# Designing a minibinder for a Piscirickettsia salmonis HTH-type transcriptional regulator

Target, the HTH-type transcriptional regulator from Piscirickettsia salmonis: MNVENTGIVTELMNNTLQKLLPKIPTSKSDITGHLSKNLKQLMLQADVDSSELSQHTNLTISTINRLRSGSSSVNPTVTTLIPIANYFGVSIESLI

Starting binder: SSEEDDRIRREILKEFMPVVKGGMAFVARANGKTVPEAIIREAERQVRDMLYGLISPEELMRKLVSLLKMLA

The predicted pose of the binder on its target:
């Protein structure tokens, strides 16, 4: 009985999502490549290295280097992008 | 423009999140529970990720189902 409630709610959420999908602005297909390019440019312009960025964003140096390399097969999360965008004073959209 | 795209994403978030929150509240109440705020915030983060193309709609639904199961 309680399992059926989860299924019913899932169906409602999915049906709503399907109606909203066409409204979503088209996502860039090369998110990791765009992020790598934009992050390198911002760090160069601000004269900050991975250590300084790590300190101010609470992301690890390894994470920052992975984002700069553009080699990750996994897209970043909004949680990862927010502190970077805030540090440089730019929008998430402009990063990706 | 990127600013207009962000505005559209915020509008979609405002339209979708009440459905997500209502569904969670329904499942939680059916199981004698309330919805922890942390679960609501996590659901919202997942929806934002999908709106920015960072995860697919299918991955979003899998994550939302996972959160619903925590409330069952």
């Amino acid at each position: 009985m309680n399992v059926e409630n989860t299924g019913i709610v899932t169906e409602l959420m999915n049906n709503t999502l399907q109606k909203l999908l066409p409204k979503i602005p088209t996502s860039k297909s090369d998110i990791t490549g765009h992020l790598s390019k934009n992050l390198k440019q911002l760090m160069l312009q601000a004269d900050v290295d991975s250590s300084e960025l790590s300190q101010h964003t609470n992301l690890t140096i390894s994470t920052i280097n992975r984002l700069r390399s553009g080699s990750s097969s996994v897209n970043p999360t909004v949680t990862t992008l927010i502190p970077i965008a805030n540090y440089f004073g730019v929008s998430i959209e402009s990063l990706i | 423009s990127s600013e207009e795209d962000d505005r559209i994403r915020r509008e979609i978030l405002k339209e979708f999140m009440p459905v997500v929150k209502g569904g969670m509240a329904f499942v939680a109440r059916a199981n004698g529970k309330t919805v922890p705020e942390a679960i609501i915030r996590e659901a919202e983060r997942q929806v934002r990720d999908m709106l920015y193309g960072l995860i697919s709609p299918e991955e979003l639904m899998r994550k939302l189902v996972s959160l619903l199961k925590m409330l069952a």

All structures and binding changes here come from computation, not from experiment.

## Helix 2 and the flanking helices

Problem. A variant changes binder aspartate 49 to phenylalanine. Asp49 rests against target Thr77 and hydrogen-bonds to the backbone of target Val78. What happens without that polar group?

Solution. The substitution is predicted to improve binding, and the variant becomes the current lead. Phe49 contacts target Val78, Ile92 and Glu93, while binder Arg45 gains a salt bridge to that glutamate. Covering a largely hydrophobic patch probably outweighs the lost hydrogen bond.

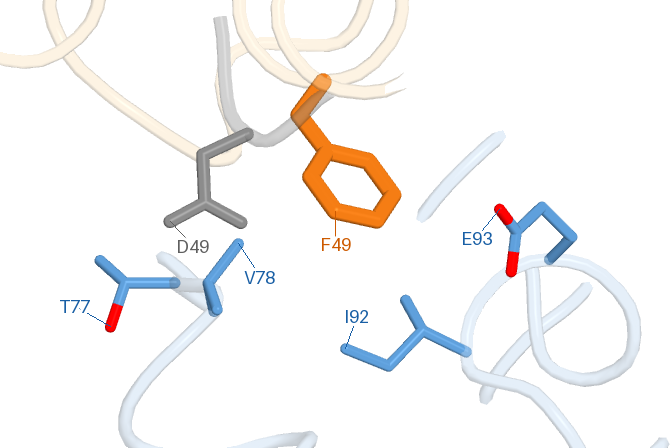
Aspartate 49 to phenylalanine near target Thr77, Val78, Ile92 and Glu93, with the old side chain gray, the new orange and target residues blue. Each close-up shows one of several predicted models, with close polar atoms joined by dashes; the description keeps to bonds found in a majority of the models.

Problem. The binder takes proline 18 to lysine, proline 57 to glutamate and valine 65 to isoleucine. Pro18 has no stable partner, Pro57 touches target Leu21, and Val65 touches target Thr10. How does it fare?

Solution. Computed binding goes down. The old contacts persist and Glu57 hydrogen-bonds to target Gln18, but binder Glu15 loses its salt bridge to target Lys23. That loss may matter, though no substitution can be singled out.

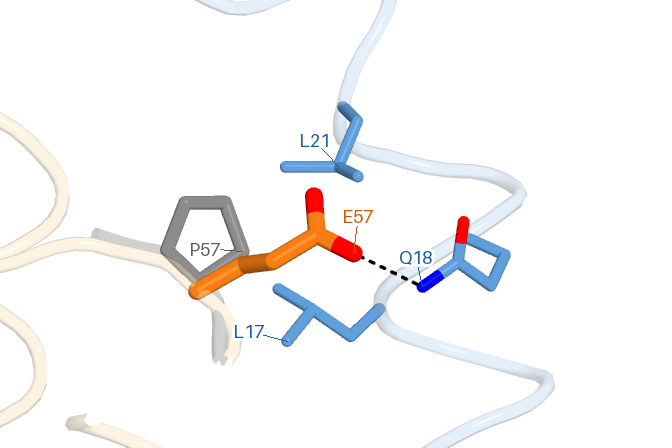
Proline 57 to glutamate, with target Leu17, Gln18 and Leu21.

## Along helix 1

Problem. Consider isoleucine 12 to glutamate, methionine 24 to alanine and glycine 53 to asparagine. Binder Ile12 lies against target Leu20, Lys23 and Ile24, Met24 grazes target Met13, and Gly53 makes a backbone hydrogen bond to target Lys28. What follows?

Solution. The combination is predicted to be strongly deleterious. Asn53 adds a hydrogen bond to the backbone of target Pro25, but Glu12 no longer reaches target Ile24. A charge among hydrophobic side chains is a plausible cause.

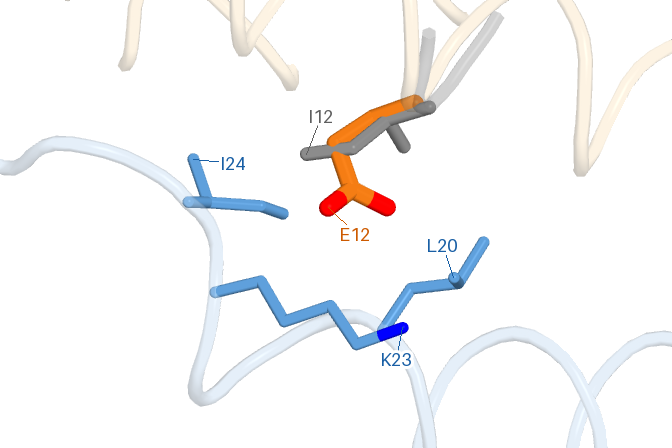
Isoleucine 12 to glutamate, with target Leu20, Lys23 and Ile24.

Problem. Binder Ile8 and Arg9 touch target Pro25, and Ala30 brushes target Asn2 and Asn5. What comes of isoleucine 8 to aspartate, arginine 9 to histidine and alanine 30 to arginine?

Solution. Together they are predicted to impair binding. Asp8 and His9 still touch target Pro25, so the contacts explain little. Aspartate may be a poorer partner for the nonpolar proline ring.

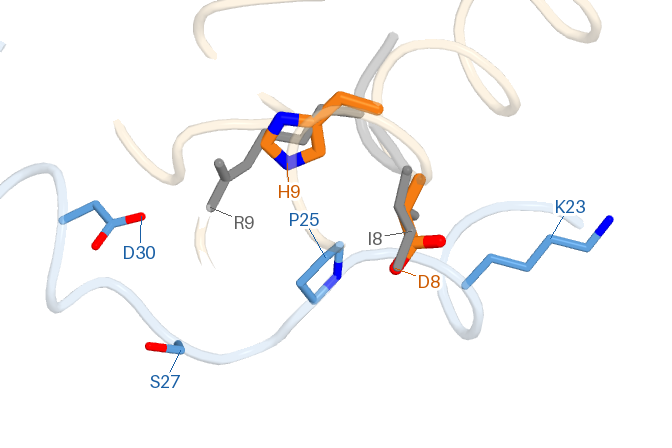
Arginine 9 to histidine and isoleucine 8 to aspartate, with target Lys23, Pro25, Ser27 and Asp30.

Problem. A variant combines phenylalanine 26 to tyrosine, asparagine 31 to threonine and valine 65 to alanine. The original residues contact target Asn5 and Val9, Asn2, and Thr10, respectively. Does binding shift?

Solution. The set is predicted to be neutral, and the current lead stays. Tyr26 keeps both partners, Thr31 has no stable one, and Ala65 only grazes target Thr10. Binder Met61 and Leu68 now touch that threonine, perhaps compensating.

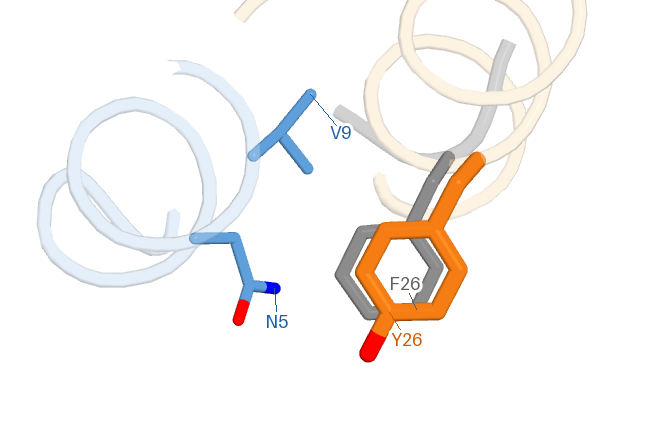
Phenylalanine 26 to tyrosine, with target Asn5 and Val9.

Problem. Now take isoleucine 12 to methionine, tyrosine 52 to phenylalanine and leucine 68 to alanine. Binder Ile12 contacts target Leu20, Lys23 and Ile24; Tyr52, target Ile31 and Ile96; and Leu68, target Thr6, Val9 and Met13. What do three nonpolar replacements do?

Solution. Computed binding falls sharply. Met12 keeps its partners, Phe52 exchanges target Ile96 for Ser29, and Ala68 retains only slight contact with target Thr6. Lost packing at 68 is a likely contributor, though it is not isolated.

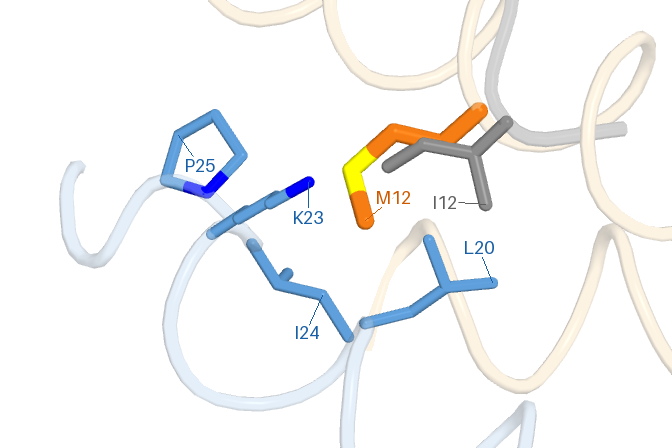
Isoleucine 12 to methionine, with target Leu20, Lys23, Ile24 and Pro25.

Problem. Binder Glu15 touches target Leu20 and pairs with Lys23, Val20 meets target Met13, and Ile55 meets target Val78. What of glutamate 15 to arginine, valine 20 to proline and isoleucine 55 to valine?

Solution. These are predicted to diminish binding greatly, and the model cannot place the binder reliably. Proline could disrupt helix 1, and arginine could repel target Lys23, but both explanations are conjecture.

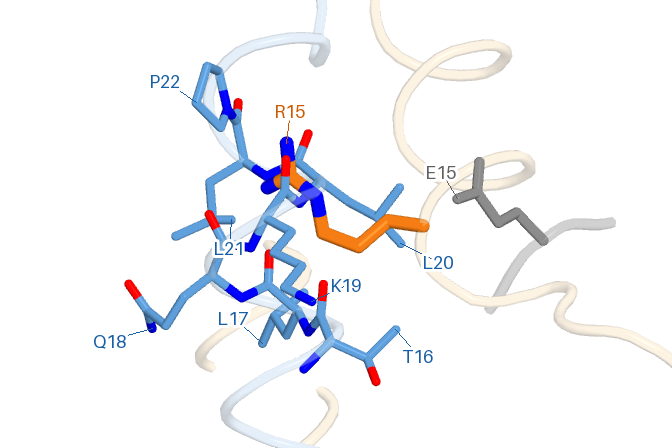
Glutamate 15 to arginine, overlaid on the earlier design's pose, with target residues Thr16 through Pro22.

Problem. The only substitution is phenylalanine 16 to tryptophan. Binder Phe16 sits among target Met13, Thr16, Leu17 and Leu20. How does a larger ring fare?

Solution. Tryptophan is predicted to be deleterious. It keeps all four partners, but binder Val19 and Leu64 lose target Met13, and binder Leu60 loses target Leu17. The extra bulk probably holds these neighbors off the surface.

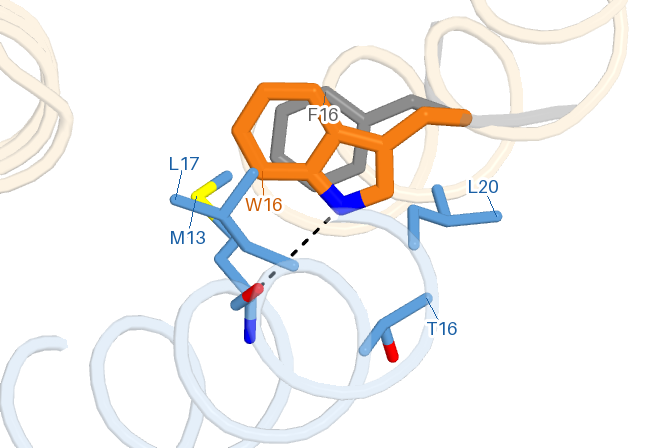
Phenylalanine 16 to tryptophan, with target Met13, Thr16, Leu17 and Leu20.

## The loop after helix 2 and its surroundings

Problem. A variant has phenylalanine 49 to leucine, leucine 54 to phenylalanine and methionine 61 to phenylalanine. Binder Phe49 covers target Val78, Ile92 and Glu93. Leu54 touches target Leu81 and shares a backbone hydrogen bond with target Val78, while Met61 contacts target Met13, Asn14 and Leu17. What results?

Solution. Computed binding drops steeply. Leu49 retains only target Ile92, Phe54 loses the hydrogen bond, and Phe61 shifts to target Thr10 and Asn14. Shape apparently matters as well as hydrophobicity, although the three effects cannot be separated.

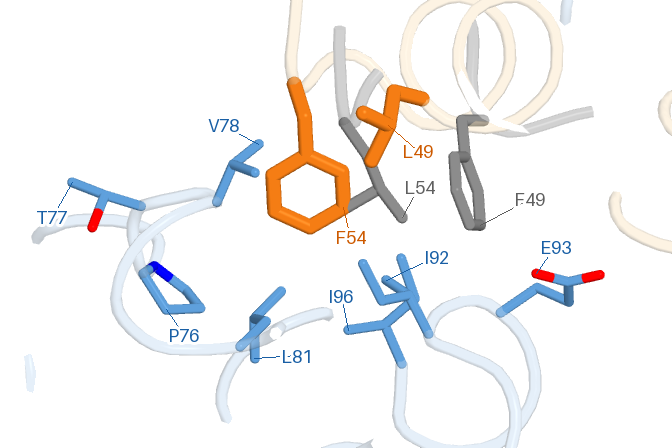
Leucine 54 to phenylalanine and phenylalanine 49 to leucine, with target Val78, Leu81, Ile92, Glu93 and Ile96.

Problem. Consider aspartate 5 to tyrosine, isoleucine 12 to valine and proline 57 to alanine. Binder Asp5 touches target Pro25; Ile12, target Leu20, Lys23 and Ile24; and Pro57, target Leu21. Which way does binding move?

Solution. The trio is predicted to boost binding, and all three enter the current lead. Tyr5 contacts target Pro25 and Ser27, Val12 gives up target Lys23, and Ala57 keeps target Leu21. An aromatic ring against proline may help, but its share is unknown.

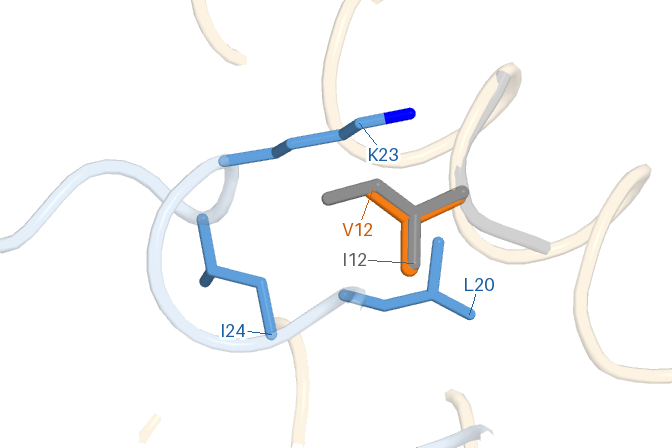
Isoleucine 12 to valine, with target Leu20, Lys23 and Ile24.

Problem. Binder Arg45 pairs with target Glu93, Leu54 meets target Val78 and Leu81, and Leu68 covers target Thr6, Val9 and Met13. What follows from arginine 45 to isoleucine, leucine 54 to phenylalanine and leucine 68 to alanine?

Solution. They are predicted to impair binding severely. Ile45 has no stable partner, though binder Arg48 takes over the salt bridge. Phe54 again lacks the backbone bond to target Val78, and Ala68 again loses most of its packing. The repetition casts suspicion on both without isolating either.

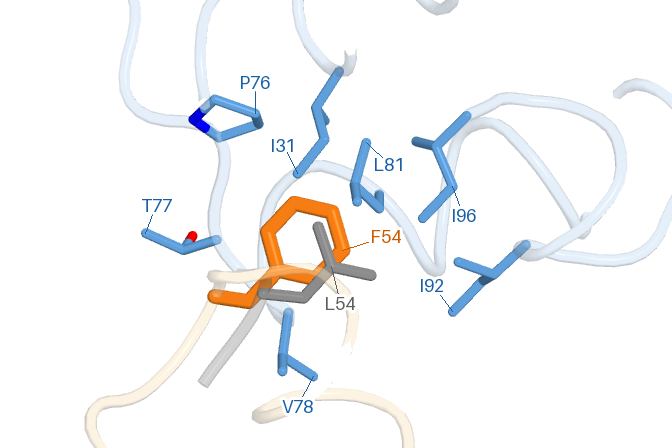
Leucine 54 to phenylalanine, with target Ile31, Pro76, Val78, Leu81 and Ile96.

## Where helices 1 and 3 meet the target

Problem. Binder Met61 contacts target Met13, Asn14 and Leu17. What does methionine 61 to valine do alone?

Solution. Computed binding is essentially unchanged, and methionine stays. Val61 touches only target Asn14. The lost contacts seem dispensable, perhaps because binder Phe16 also covers those two residues.

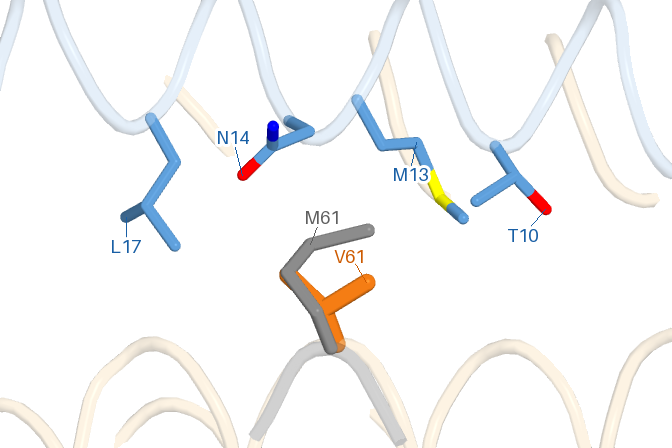
Methionine 61 to valine, with target Thr10, Met13, Asn14 and Leu17.

Problem. A variant carries arginine 9 to glycine, glutamate 15 to asparagine and alanine 30 to leucine. Binder Arg9 now pairs with target Asp30 and touches Ile31, Glu15 pairs with target Lys23, and Ala30 grazes target Asn5. What is the net effect?

Solution. It is predicted to be highly deleterious. Both salt bridges disappear, although binder Glu11 picks up target Lys23 and Leu30 settles against target Asn5. Gly9 has no stable contact and may also weaken the helix.

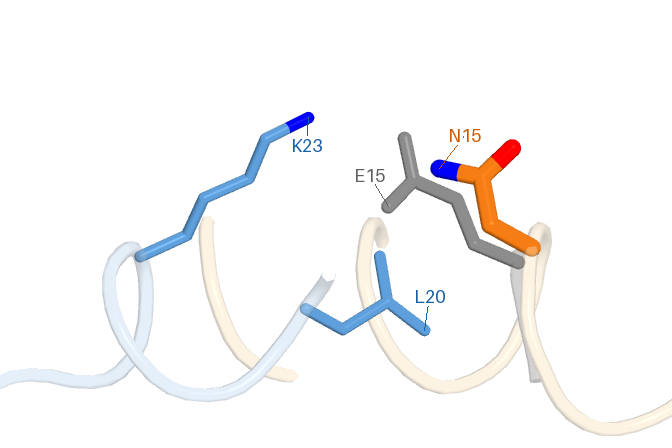
Glutamate 15 to asparagine, with target Leu20 and Lys23.

Problem. Binder Val12 touches target Leu20 and Ile24. Does valine 12 to isoleucine matter by itself?

Solution. The substitution is predicted to be neutral and is not kept. Ile12 regains target Lys23, but either branched side chain seems adequate for the hydrophobic packing.

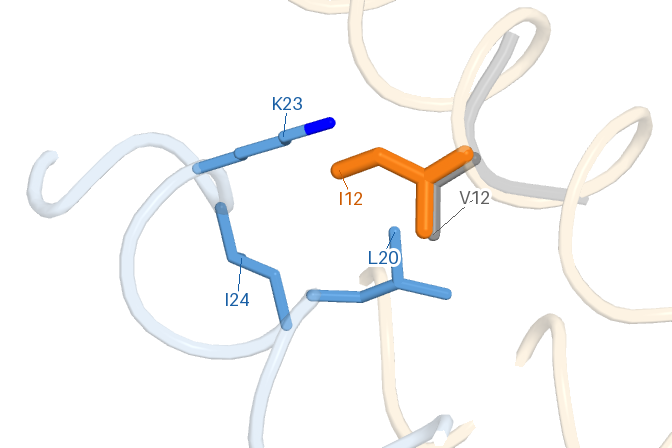
Valine 12 to isoleucine, with target Leu20, Lys23 and Ile24.

Problem. Valine 12 to isoleucine now joins tyrosine 52 to lysine and alanine 72 to methionine. Binder Val12 meets target Leu20 and Ile24, Tyr52 contacts target Ile31 and Ile96, and Ala72 skims target Asn2 and Thr6. What happens?

Solution. Computed binding goes up, making this the current lead. Ile12 adds target Lys23, Met72 rests on target Asn2 and Val3, and Lys52 keeps target Ile31 while binder Leu54 takes over target Ile96. Since Ile12 alone is predicted to be neutral, the gain probably involves Lys52, Met72 or both.

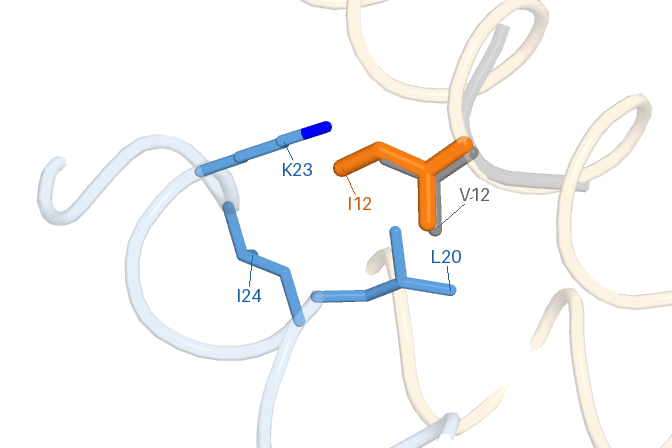
Valine 12 to isoleucine in the combined variant, with target Leu20, Lys23 and Ile24.

Problem. Take aspartate 6 to lysine, phenylalanine 16 to leucine and phenylalanine 49 to isoleucine. Binder Asp6 lies near the like-charged target Asp30. Phe16 contacts target Met13, Thr16, Leu17 and Leu20, and Phe49 covers target Val78, Ile92 and Glu93. How does this balance out?

Solution. The variant is predicted to diminish binding substantially. Lys6 only grazes target His34, Leu16 loses target Met13, and Ile49 scarcely reaches target Val78. Binder Arg45 also loses its salt bridge. Reduced packing probably outweighs any relief from charge repulsion.

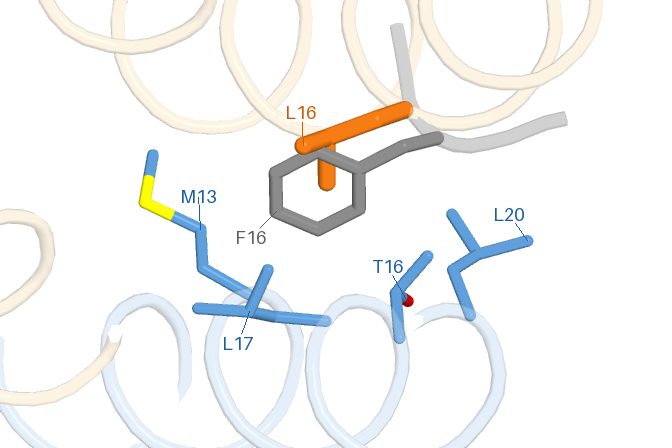
Phenylalanine 16 to leucine, with target Met13, Thr16, Leu17 and Leu20.

Problem. Binder Tyr5 contacts target Pro25, Ser27 and Asp30; Leu64, target Met13; and Leu68, target Thr6, Val9 and Met13. What of tyrosine 5 to tryptophan, leucine 64 to methionine and leucine 68 to lysine?

Solution. Computed binding declines. Trp5 and Met64 keep their partners, while Lys68 hydrogen-bonds to target Thr6 and Thr10 but leaves Val9 and Met13. Those bonds may not repay the lost hydrophobic contact.

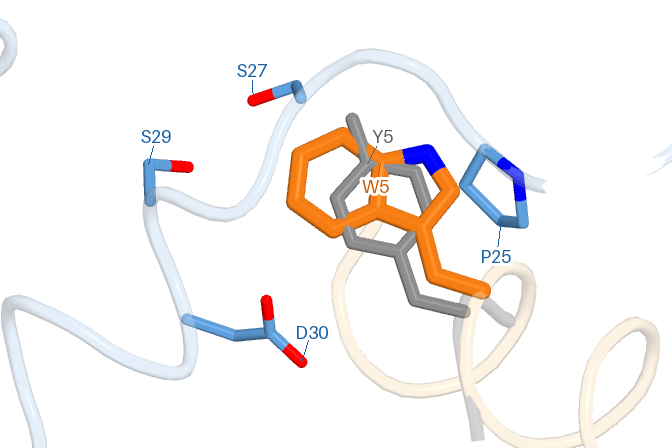
Tyrosine 5 to tryptophan, with target Pro25, Ser27, Ser29 and Asp30.

## Hydrophobic contacts of helices 1 and 2

Problem. A variant combines phenylalanine 26 to leucine, phenylalanine 49 to glutamate and leucine 51 to tyrosine. Binder Phe26 touches target Asn5 and Val9; Phe49, target Val78, Ile92 and Glu93; and Leu51, target Ile24. What is the result?

Solution. The substitutions are predicted to be very deleterious, and no trustworthy binding arrangement emerges. Glu49 would put a negative charge on a hydrophobic patch beside target Glu93, one possible cause.

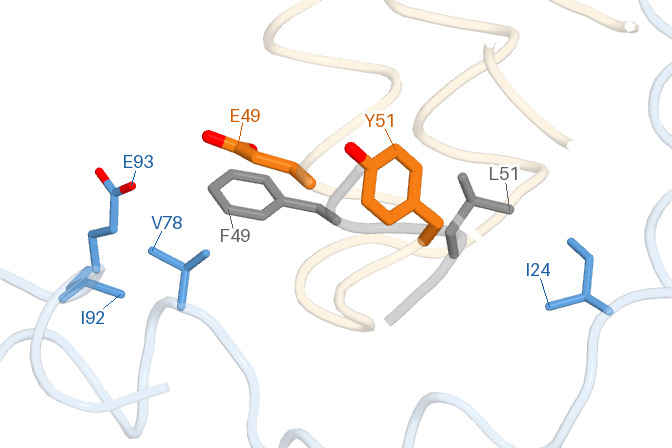
Phenylalanine 49 to glutamate and leucine 51 to tyrosine, with target Ile24, Val78, Ile92 and Glu93.

## What the target wants from a binder

The best design overall: SSEEYDRIRREILKEFMPVVKGGMAFVARANGKTVPEAIIREAERQVRFMLKGLISAEELMRKLVSLLKMLM

It differs from the start at Tyr5, Phe49, Lys52, Ala57 and Met72, and is predicted to bind far better, with a confidently modelled interface.

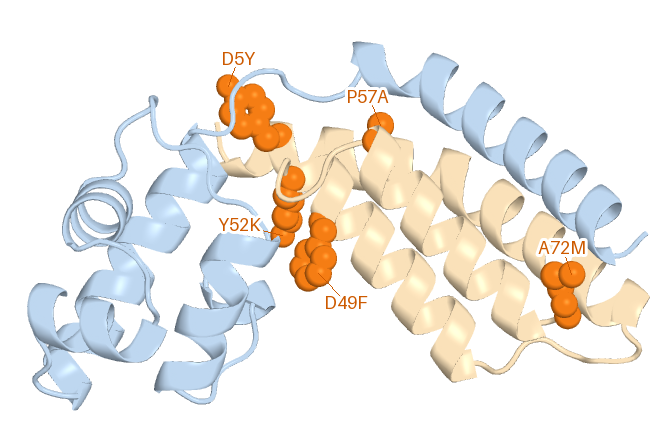
The final complex, with the target pale blue, the binder pale orange and side chains that differ from the start as orange spheres.

The predictions favor phenylalanine at binder position 49, over target Val78 and Ile92, and at 16, among target Met13, Leu17 and Leu20. Single substitutions support both, against aspartate and tryptophan respectively. Position 12 accepts isoleucine or valine, and 61 accepts methionine or valine.

Combined variants suggest keeping binder Leu54, with its backbone bond to target Val78, and Leu68, over target Val9 and Met13. They also favor retaining the salt bridges from binder Arg9, Glu15 and Arg45 to target Asp30, Lys23 and Glu93. Binder Tyr5, Lys52, Ala57 and Met72 belong to favored combinations, though their individual value is unresolved.

The predictions argue against extra bulk at binder position 16 and, less directly, at 54. They also tentatively disfavor smaller side chains at 16, 49 and 68, charges at 12, 49 and 68, and proline or glycine newly placed within helix 1.